# Designing a three-helix minibinder against an archaeal SRPBCC-family protein

The target is an SRPBCC family protein from Archaea, and the binder is a 76-residue helical minibinder. The site poses a mixed chemical problem. One part is a greasy helical surface with an exposed tryptophan and phenylalanine. Another is a strand and loop whose backbone offers hydrogen-bonding partners. Between and around them sit lysines and an arginine, so a binder must satisfy oil, backbone and positive charge at once. Every structure and every verdict on binding below was computed from interface models; none was measured in an experiment.

Target sequence: MSQWRQYCENLQLSIEDAEKIRYLIMKPKHWVDWHREATRVFTSDPENFAINQKMSLQTTNKGALIESRWKVTDIRFTDTYFEIEFLSIGQYRMEKPVGGGVDSQKICFTVVTSDNSGLEITSTWRYKGWGKLFKKNIRQIIEMQIRHLLEDLQNDIKKGKSSGLFMEHVEMNHHEQE

Starting binder sequence: MTEEEIDELINSMAYLIYQMLPDVDAEIEDILRDEVRKVYRPKIREYAEKAGGDPEVVFLGIFNIALFLLREYRRR

Co-folded model of the target and the binder:
Amino acid sequence: MSQWRQYCENLQLSIEDAEKIRYLIMKPKHWVDWHREATRVFTSDPENFAINQKMSLQTTNKGALIESRWKVTDIRFTDTYFEIEFLSIGQYRMEKPVGGGVDSQKICFTVVTSDNSGLEITSTWRYKGWGKLFKKNIRQIIEMQIRHLLEDLQNDIKKGKSSGLFMEHVEMNHHEQE
Amino acid sequence: MTEEEIDELINSMAYLIYQMLPDVDAEIEDILRDEVRKVYRPKIREYAEKAGGDPEVVFLGIFNIALFLLREYRRR
Repeated sequence: MSQWRQYCENLQLSIEDAEKIRYLIMKPKHWVDWHREATRVFTSDPENFAINQKMSLQTTNKGALIESRWKVTDIRFTDTYFEIEFLSIGQYRMEKPVGGGVDSQKICFTVVTSDNSGLEITSTWRYKGWGKLFKKNIRQIIEMQIRHLLEDLQNDIKKGKSSGLFMEHVEMNHHEQE
Repeated sequence: MTEEEIDELINSMAYLIYQMLPDVDAEIEDILRDEVRKVYRPKIREYAEKAGGDPEVVFLGIFNIALFLLREYRRR
């Protein structure tokens, strides 16, 4: 039996930035807003994820259109903790299945909005069939996938921080009501 | 091994090379997949017979054909 493999990336954030990232991740419709490769999202509820909800993510990189299909296998919420886990249920190139060298890849996003606030992205997987001959290459591909997700969220925070200077308008709205 | 199983391995080979190599874009992936699928199908069938239908061995053979073609393409 093939062993489970793991790769993890972490990003330390302010509470405010962690709350913003949580909002972006938890809304399927916003994945095209932060994930630079994503061109379309298809899902049954674009406003909220639920356990067993499927998401088809269409991405482009170097001109190739790839459809990745995911299923939500876990969601956990508290006031200060958010976790969502996706299981890969297929990858397609021109409507044909690809990527059969990996079994049961998961990607888990964890956001903490209290002490030690931040983001963690973890992927787990097993090698399958011909993928056992390309373990290093496949691991590098998955590591890059996870790094790109984290970089995209980090870059969106940088833009959001610049836009955050306009949040002082919230105080103006309160002042006007008085 | 069926023709559909061979095609799936060819498609997965092309996508793997695309993912592995930054200089392989969608155009090169399409050329590679299409040429392997059309020109080298008899050689792949022969290889599959010799491998007893073992998909891992057949995939490696397909991958080696693809690497040869990529090197030929880069010389242009």

In the starting model, the binder's helix 1 ran across the site. Its Leu16 sat on the target's Trp130 and Phe134, Tyr15 covered Ile66 and Val98, and Tyr18 lay over Lys62 and Ala64. At the start of helix 2, Ala26 paired backbone to backbone with the target's Lys62, while Glu29 and Asp30 formed salt bridges with Arg93. Helix 3 added Phe59 and Phe63 against the Trp130 and Phe134 patch. Each variant below is compared with the parent, meaning the best design at that point.

## Ala26 to Gly

Swapping Ala26 to Gly was predicted to improve binding, so this variant became the parent. Ala26 had touched the target's Gly63 and Ala64 through its small side chain. Gly26 gave up those contacts but kept the backbone pairing with Lys62. A likely reason is that losing the methyl group eased a tight approach between the two backbones.

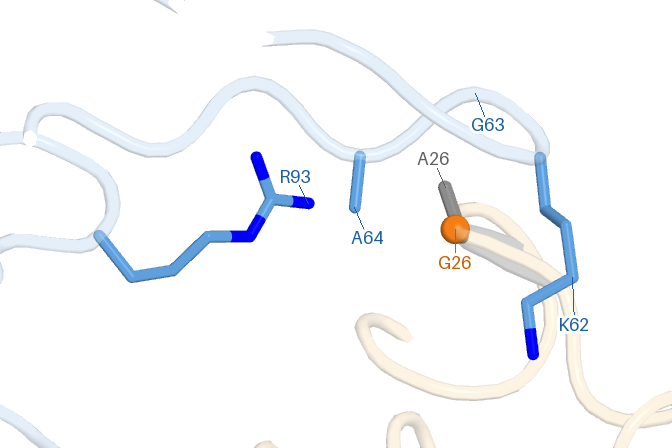
Ala26 to Gly in the binder, with the old side chain in gray, the new residue in orange and the target's Lys62, Gly63, Ala64 and Arg93 in blue. Throughout, dashed lines are the polar contacts of just the one model drawn; the text counts only contacts that most of the models share.

## Tyr18 to Met

The Tyr18 to Met variant probably bound the target about as well as the parent, which stayed in place. Tyr18, in helix 1, had used its side chain to hydrogen-bond to the backbone of the target's Asn61 and had also covered Lys62 and Ala64. Met18 lost that hydrogen bond but rested on Asn61 and Ala64, and the binder's backbone still bonded to Lys62. Nonpolar contact from the flexible methionine may have made up for the lost polar one.

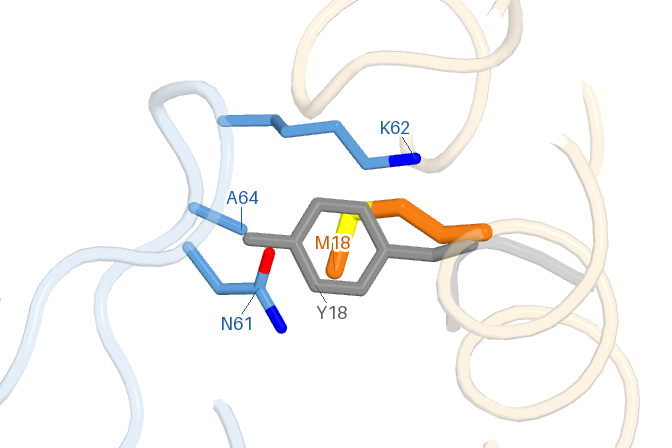
Tyr18 to Met in the binder, beside the target's Asn61, Lys62 and Ala64.

## Gly26 to Ser with Asp30 to Asn

The variant carrying Gly26 to Ser and Asp30 to Asn was predicted to be a weaker binder than the parent, and it was set aside. Ser26 kept the backbone pairing with Lys62 and added a side-chain hydrogen bond to the backbone of Gly63. Asn30 replaced a salt bridge to the target's Arg93 with an uncharged hydrogen bond. Losing a negative charge opposite an arginine is one plausible cost, and refilling the space at position 26 is another. The pair was tested together, so the blame cannot be divided.

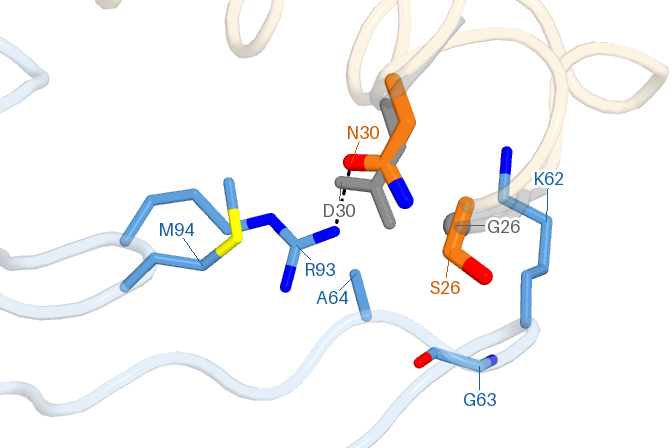
Gly26 to Ser and Asp30 to Asn in the binder, with the target's Lys62, Gly63, Ala64, Arg93 and Met94.

## Ser12 to Asp

The takeaway for Ser12 to Asp was that computed binding deteriorated sharply, and the parent was kept. Ser12, in helix 1, had rested against the target's Trp130. With Asp12, the modelling did not settle on a reliable placement of the binder, so there are no contacts to interpret. Placing a charge beside a largely nonpolar ring could be unfavorable, but an unsettled model is weak evidence for any specific cause.

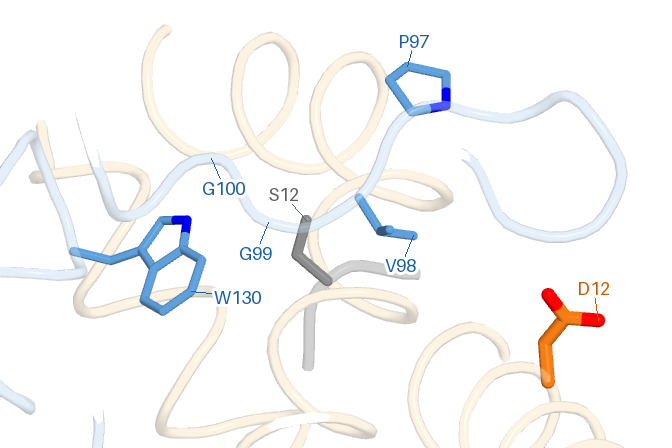
Ser12 to Asp in the binder, laid onto the earlier design's pose, near the target's Pro97, Val98, Gly99, Gly100 and Trp130.

## Tyr18 to Phe with Phe63 to Met

Introduced into the parent, Tyr18 to Phe with Phe63 to Met produced no net change in predicted binding, and the parent stood. Phe18 lost the tyrosine's hydrogen bond to the backbone of Asn61, yet its ring covered Asn61, Lys62 and Ala64. In helix 3, Met63 still sat against the target's Phe134, as Phe63 had. Both positions kept a sizeable nonpolar group, which probably explains the tolerance, although offsetting effects cannot be excluded.

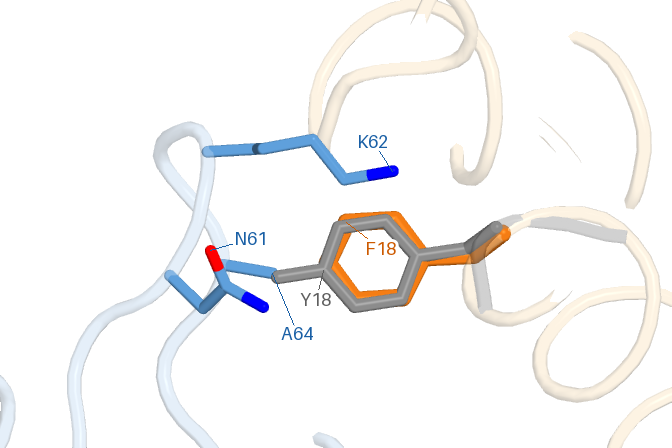
Tyr18 to Phe in the binder, against the target's Asn61, Lys62 and Ala64.

## Leu16 to Phe

Predicted binding with Leu16 to Phe held level, and the parent was unchanged. Leu16 had touched the target's Trp130 and Phe134 from helix 1. Phe16 kept both and reached Asn137, Ile138 and Ile141 as well. The broader contact suits this greasy surface but brought no predicted gain; the contacts do not show what offset it.

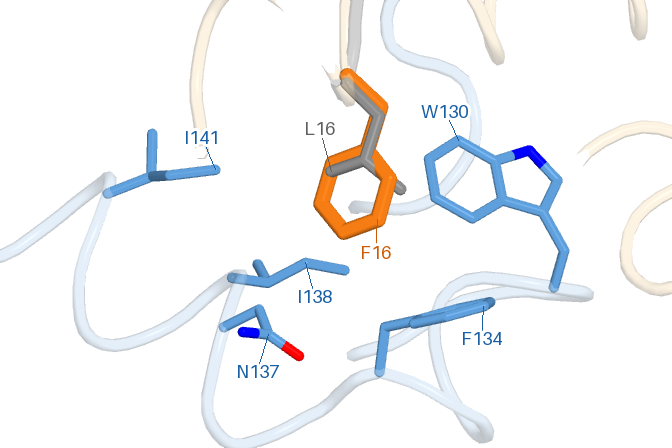
Leu16 to Phe in the binder, with the target's Trp130, Phe134, Asn137, Ile138 and Ile141.

## Asn11 to Ala with Tyr15 to Arg

Asn11 to Ala together with Tyr15 to Arg was predicted to weaken binding severely, and the parent was retained. Asn11 had made only marginal contact with the loop at Lys96, Pro97 and Val98, and Ala11 made little more than a graze. Arg15 still lay over Ile66 and Val98, where Tyr15 had been, but now brought its positive charge close to the target's Arg93. Nearby, Tyr18 and Leu21 lost their backbone hydrogen bonds to Lys62. Repulsion between like charges is the likeliest contributor, though the paired swap leaves some doubt.

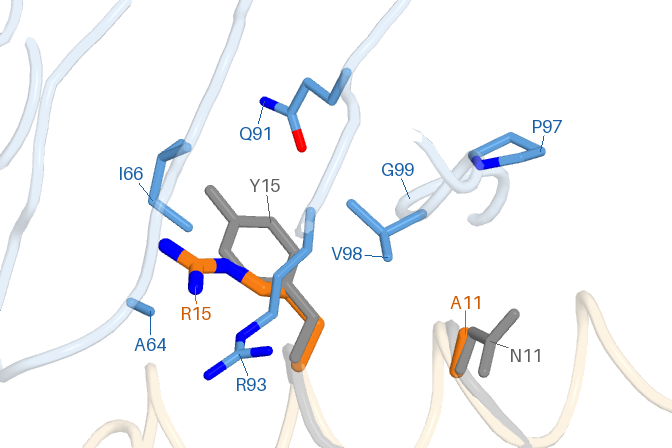
Tyr15 to Arg and Asn11 to Ala in the binder, with the target's Ala64, Ile66, Gln91, Arg93, Pro97, Val98 and Gly99.

## Leu9 to Val with Tyr18 to Ser

The variant with Leu9 to Val and Tyr18 to Ser probably bound the target far worse than the parent, which remained. Leu9 had only grazed Trp130, and Val9 lost even that. Ser18 kept the backbone hydrogen bond to Lys62 but lost both the side-chain bond to Asn61 and the cover over Lys62 and Ala64. The small, polar serine probably left this patch poorly filled, although the change at position 9 may have contributed.

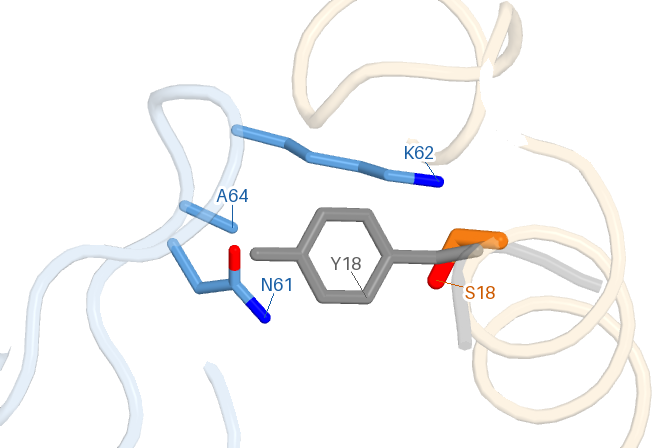
Tyr18 to Ser in the binder, near the target's Asn61, Lys62 and Ala64.

## Asn11 to Gln with Tyr18 to Phe

The variant with Asn11 to Gln and Tyr18 to Phe was predicted to be no different from the parent in binding, so nothing was carried forward. Gln11 made firmer contact with the target's Lys96 than Asn11 had. Phe18 again covered Asn61, Lys62 and Ala64 without the tyrosine's side-chain hydrogen bond. This fits the idea that bulk at position 18 matters more than the hydroxyl.

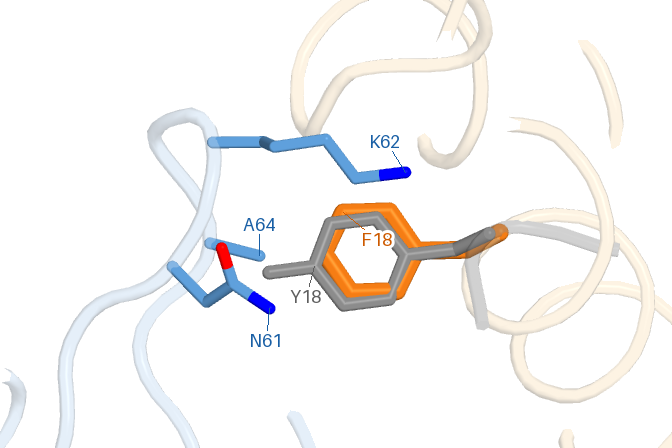
Tyr18 to Phe in the binder, with the target's Asn61, Lys62 and Ala64.

## Glu56 to Phe

The takeaway for Glu56 to Phe was that predicted binding deteriorated, and the parent held its place. Glu56, in helix 3, had touched the target's Gly129 and Trp130. Phe56 kept Gly129 but left Trp130 for Lys132 and Leu133. Trading an acid for a nonpolar ring beside a lysine may be a poor match, but the contacts alone do not settle the reason.

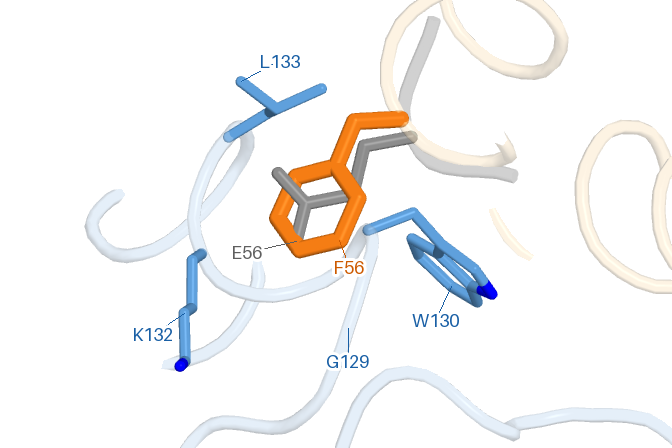
Glu56 to Phe in the binder, with the target's Gly129, Trp130, Lys132 and Leu133.

## Ser12 to Asp with Tyr15 to Phe

Introduced into the parent, Ser12 to Asp with Tyr15 to Phe produced a gain in predicted binding, and this variant became the new parent. Asp12 now had a settled position, with side-chain hydrogen bonds to the backbone of Gly99 and Gly100 and another to Trp130. Phe15 covered Ile66 and Val98 just as Tyr15 had. The new polar contacts offer a reasonable explanation, but Ser12 to Asp had fared badly alone, so the gain belongs to the pair.

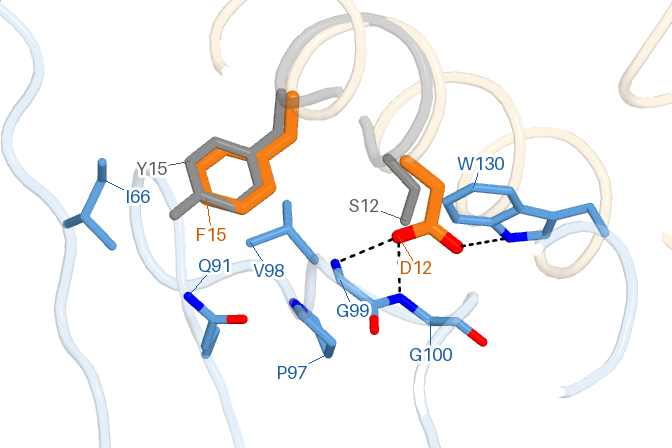
Ser12 to Asp and Tyr15 to Phe in the binder, with the target's Ile66, Gln91, Pro97, Val98, Gly99, Gly100 and Trp130.

## Leu16 to Met with Phe63 to Leu

Predicted binding with Leu16 to Met and Phe63 to Leu worsened, and the parent was kept. Met16 still touched Trp130 and Phe134, and Leu63 still touched Phe134. The listed contacts therefore do not explain the loss. A less snug fit against the target's aromatic rings is possible, but neither swap was isolated.

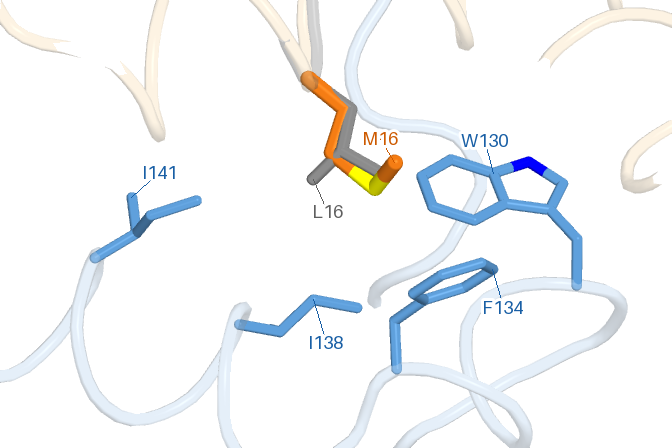
Leu16 to Met in the binder, with the target's Trp130, Phe134, Ile138 and Ile141.

## Leu21 to Ala with Leu60 to Trp

Leu21 to Ala with Leu60 to Trp was predicted to have no effect on binding, and the parent stayed. Ala21 kept the loop's backbone hydrogen bond to Lys62, a bond that does not depend on the side chain. In helix 3, Trp60 kept contact with Phe134 but lost Leu133. Extra aromatic size brought no visible advantage here.

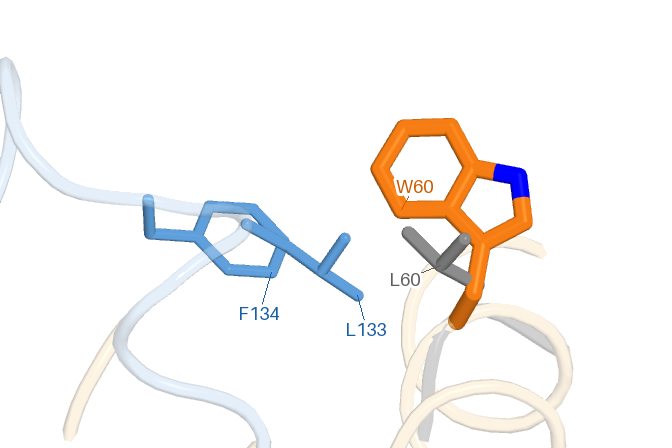
Leu60 to Trp in the binder, against the target's Leu133 and Phe134.

## Gln19 to Ala with Asp30 to Met

The variant with Gln19 to Ala and Asp30 to Met probably bound the target about equally to the parent, which was left as it was. Ala19 still touched Ile141. Met30 gave up the salt bridge with Arg93 and rested on the target's Met94 instead. Nonpolar contact may have offset the lost charge, with neighboring Glu29 still available to Arg93.

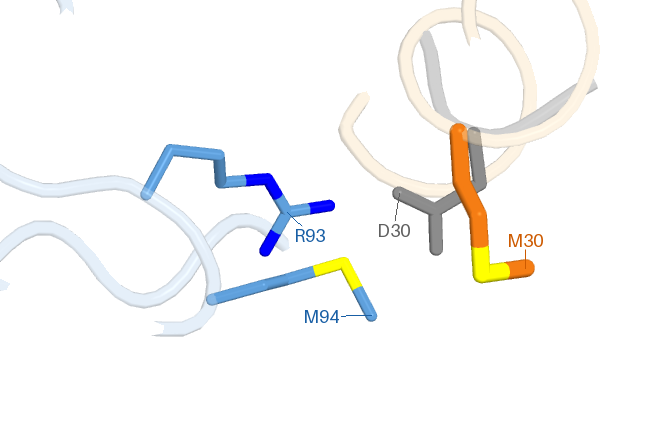
Asp30 to Met in the binder, with the target's Arg93 and Met94.

## Phe15 to Tyr with Lys50 to Glu

The variant with Phe15 to Tyr and Lys50 to Glu was predicted to be no different from the parent in binding, and the parent stood. Tyr15 covered Ile66, Val98 and Gly99 and gained a hydrogen bond to Gln91, with no net benefit. Position 50 made no steady contact before or after. This variant paired Asp12 with Tyr15, as the failed Ser12 to Asp variant had, and differed from it only at position 50. That earlier failure may therefore reflect an unsettled model more than bad chemistry.

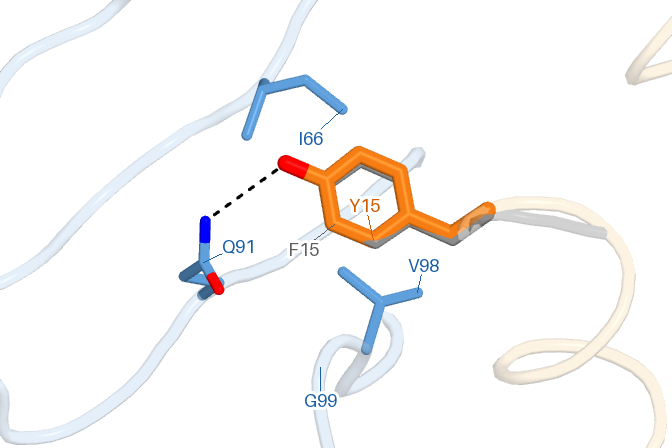
Phe15 to Tyr in the binder, with the target's Ile66, Gln91, Val98 and Gly99.

## The resulting design

The best predicted design carried three changes from the start: Ser12 to Asp, Tyr15 to Phe and Ala26 to Gly. Its computed binding was better than the starting design's.

Final binder sequence: MTEEEIDELINDMAFLIYQMLPDVDGEIEDILRDEVRKVYRPKIREYAEKAGGDPEVVFLGIFNIALFLLREYRRR

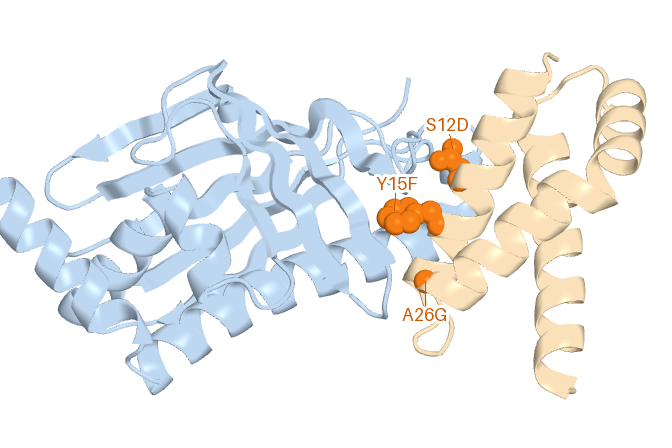
The whole final complex, with the target in pale blue, the binder in pale orange and the side chains that differ from the start as orange spheres.

## What this target wants from a binder

The predictions favor a nonpolar core facing Trp130 and Phe134. Position 16 accepted leucine or phenylalanine, and position 60 accepted leucine or tryptophan. Position 63 tolerated methionine in one pairing, while leucine there, combined with Met16, coincided with a loss.

Position 18 favors bulk over Asn61, Lys62 and Ala64: tyrosine, methionine and phenylalanine were all predicted to serve, whereas serine fared badly alongside a second change. Position 15 favors an aromatic ring on Ile66 and Val98, with or without a hydroxyl. An arginine there, close to the target's Arg93, is best avoided.

Position 26 favors glycine, which leaves room for the backbone pairing with Lys62. Position 12 favors aspartate reaching the glycine loop, though its benefit was seen only together with Phe15 and its solo result was poor. Acids at positions 29 and 30 suit Arg93, but the charge at 30 seems replaceable by a nonpolar contact. At position 56, glutamate was preferred to phenylalanine. More broadly, the predictions favor matching each patch's character over simply adding size, since larger side chains often brought more contact without stronger predicted binding.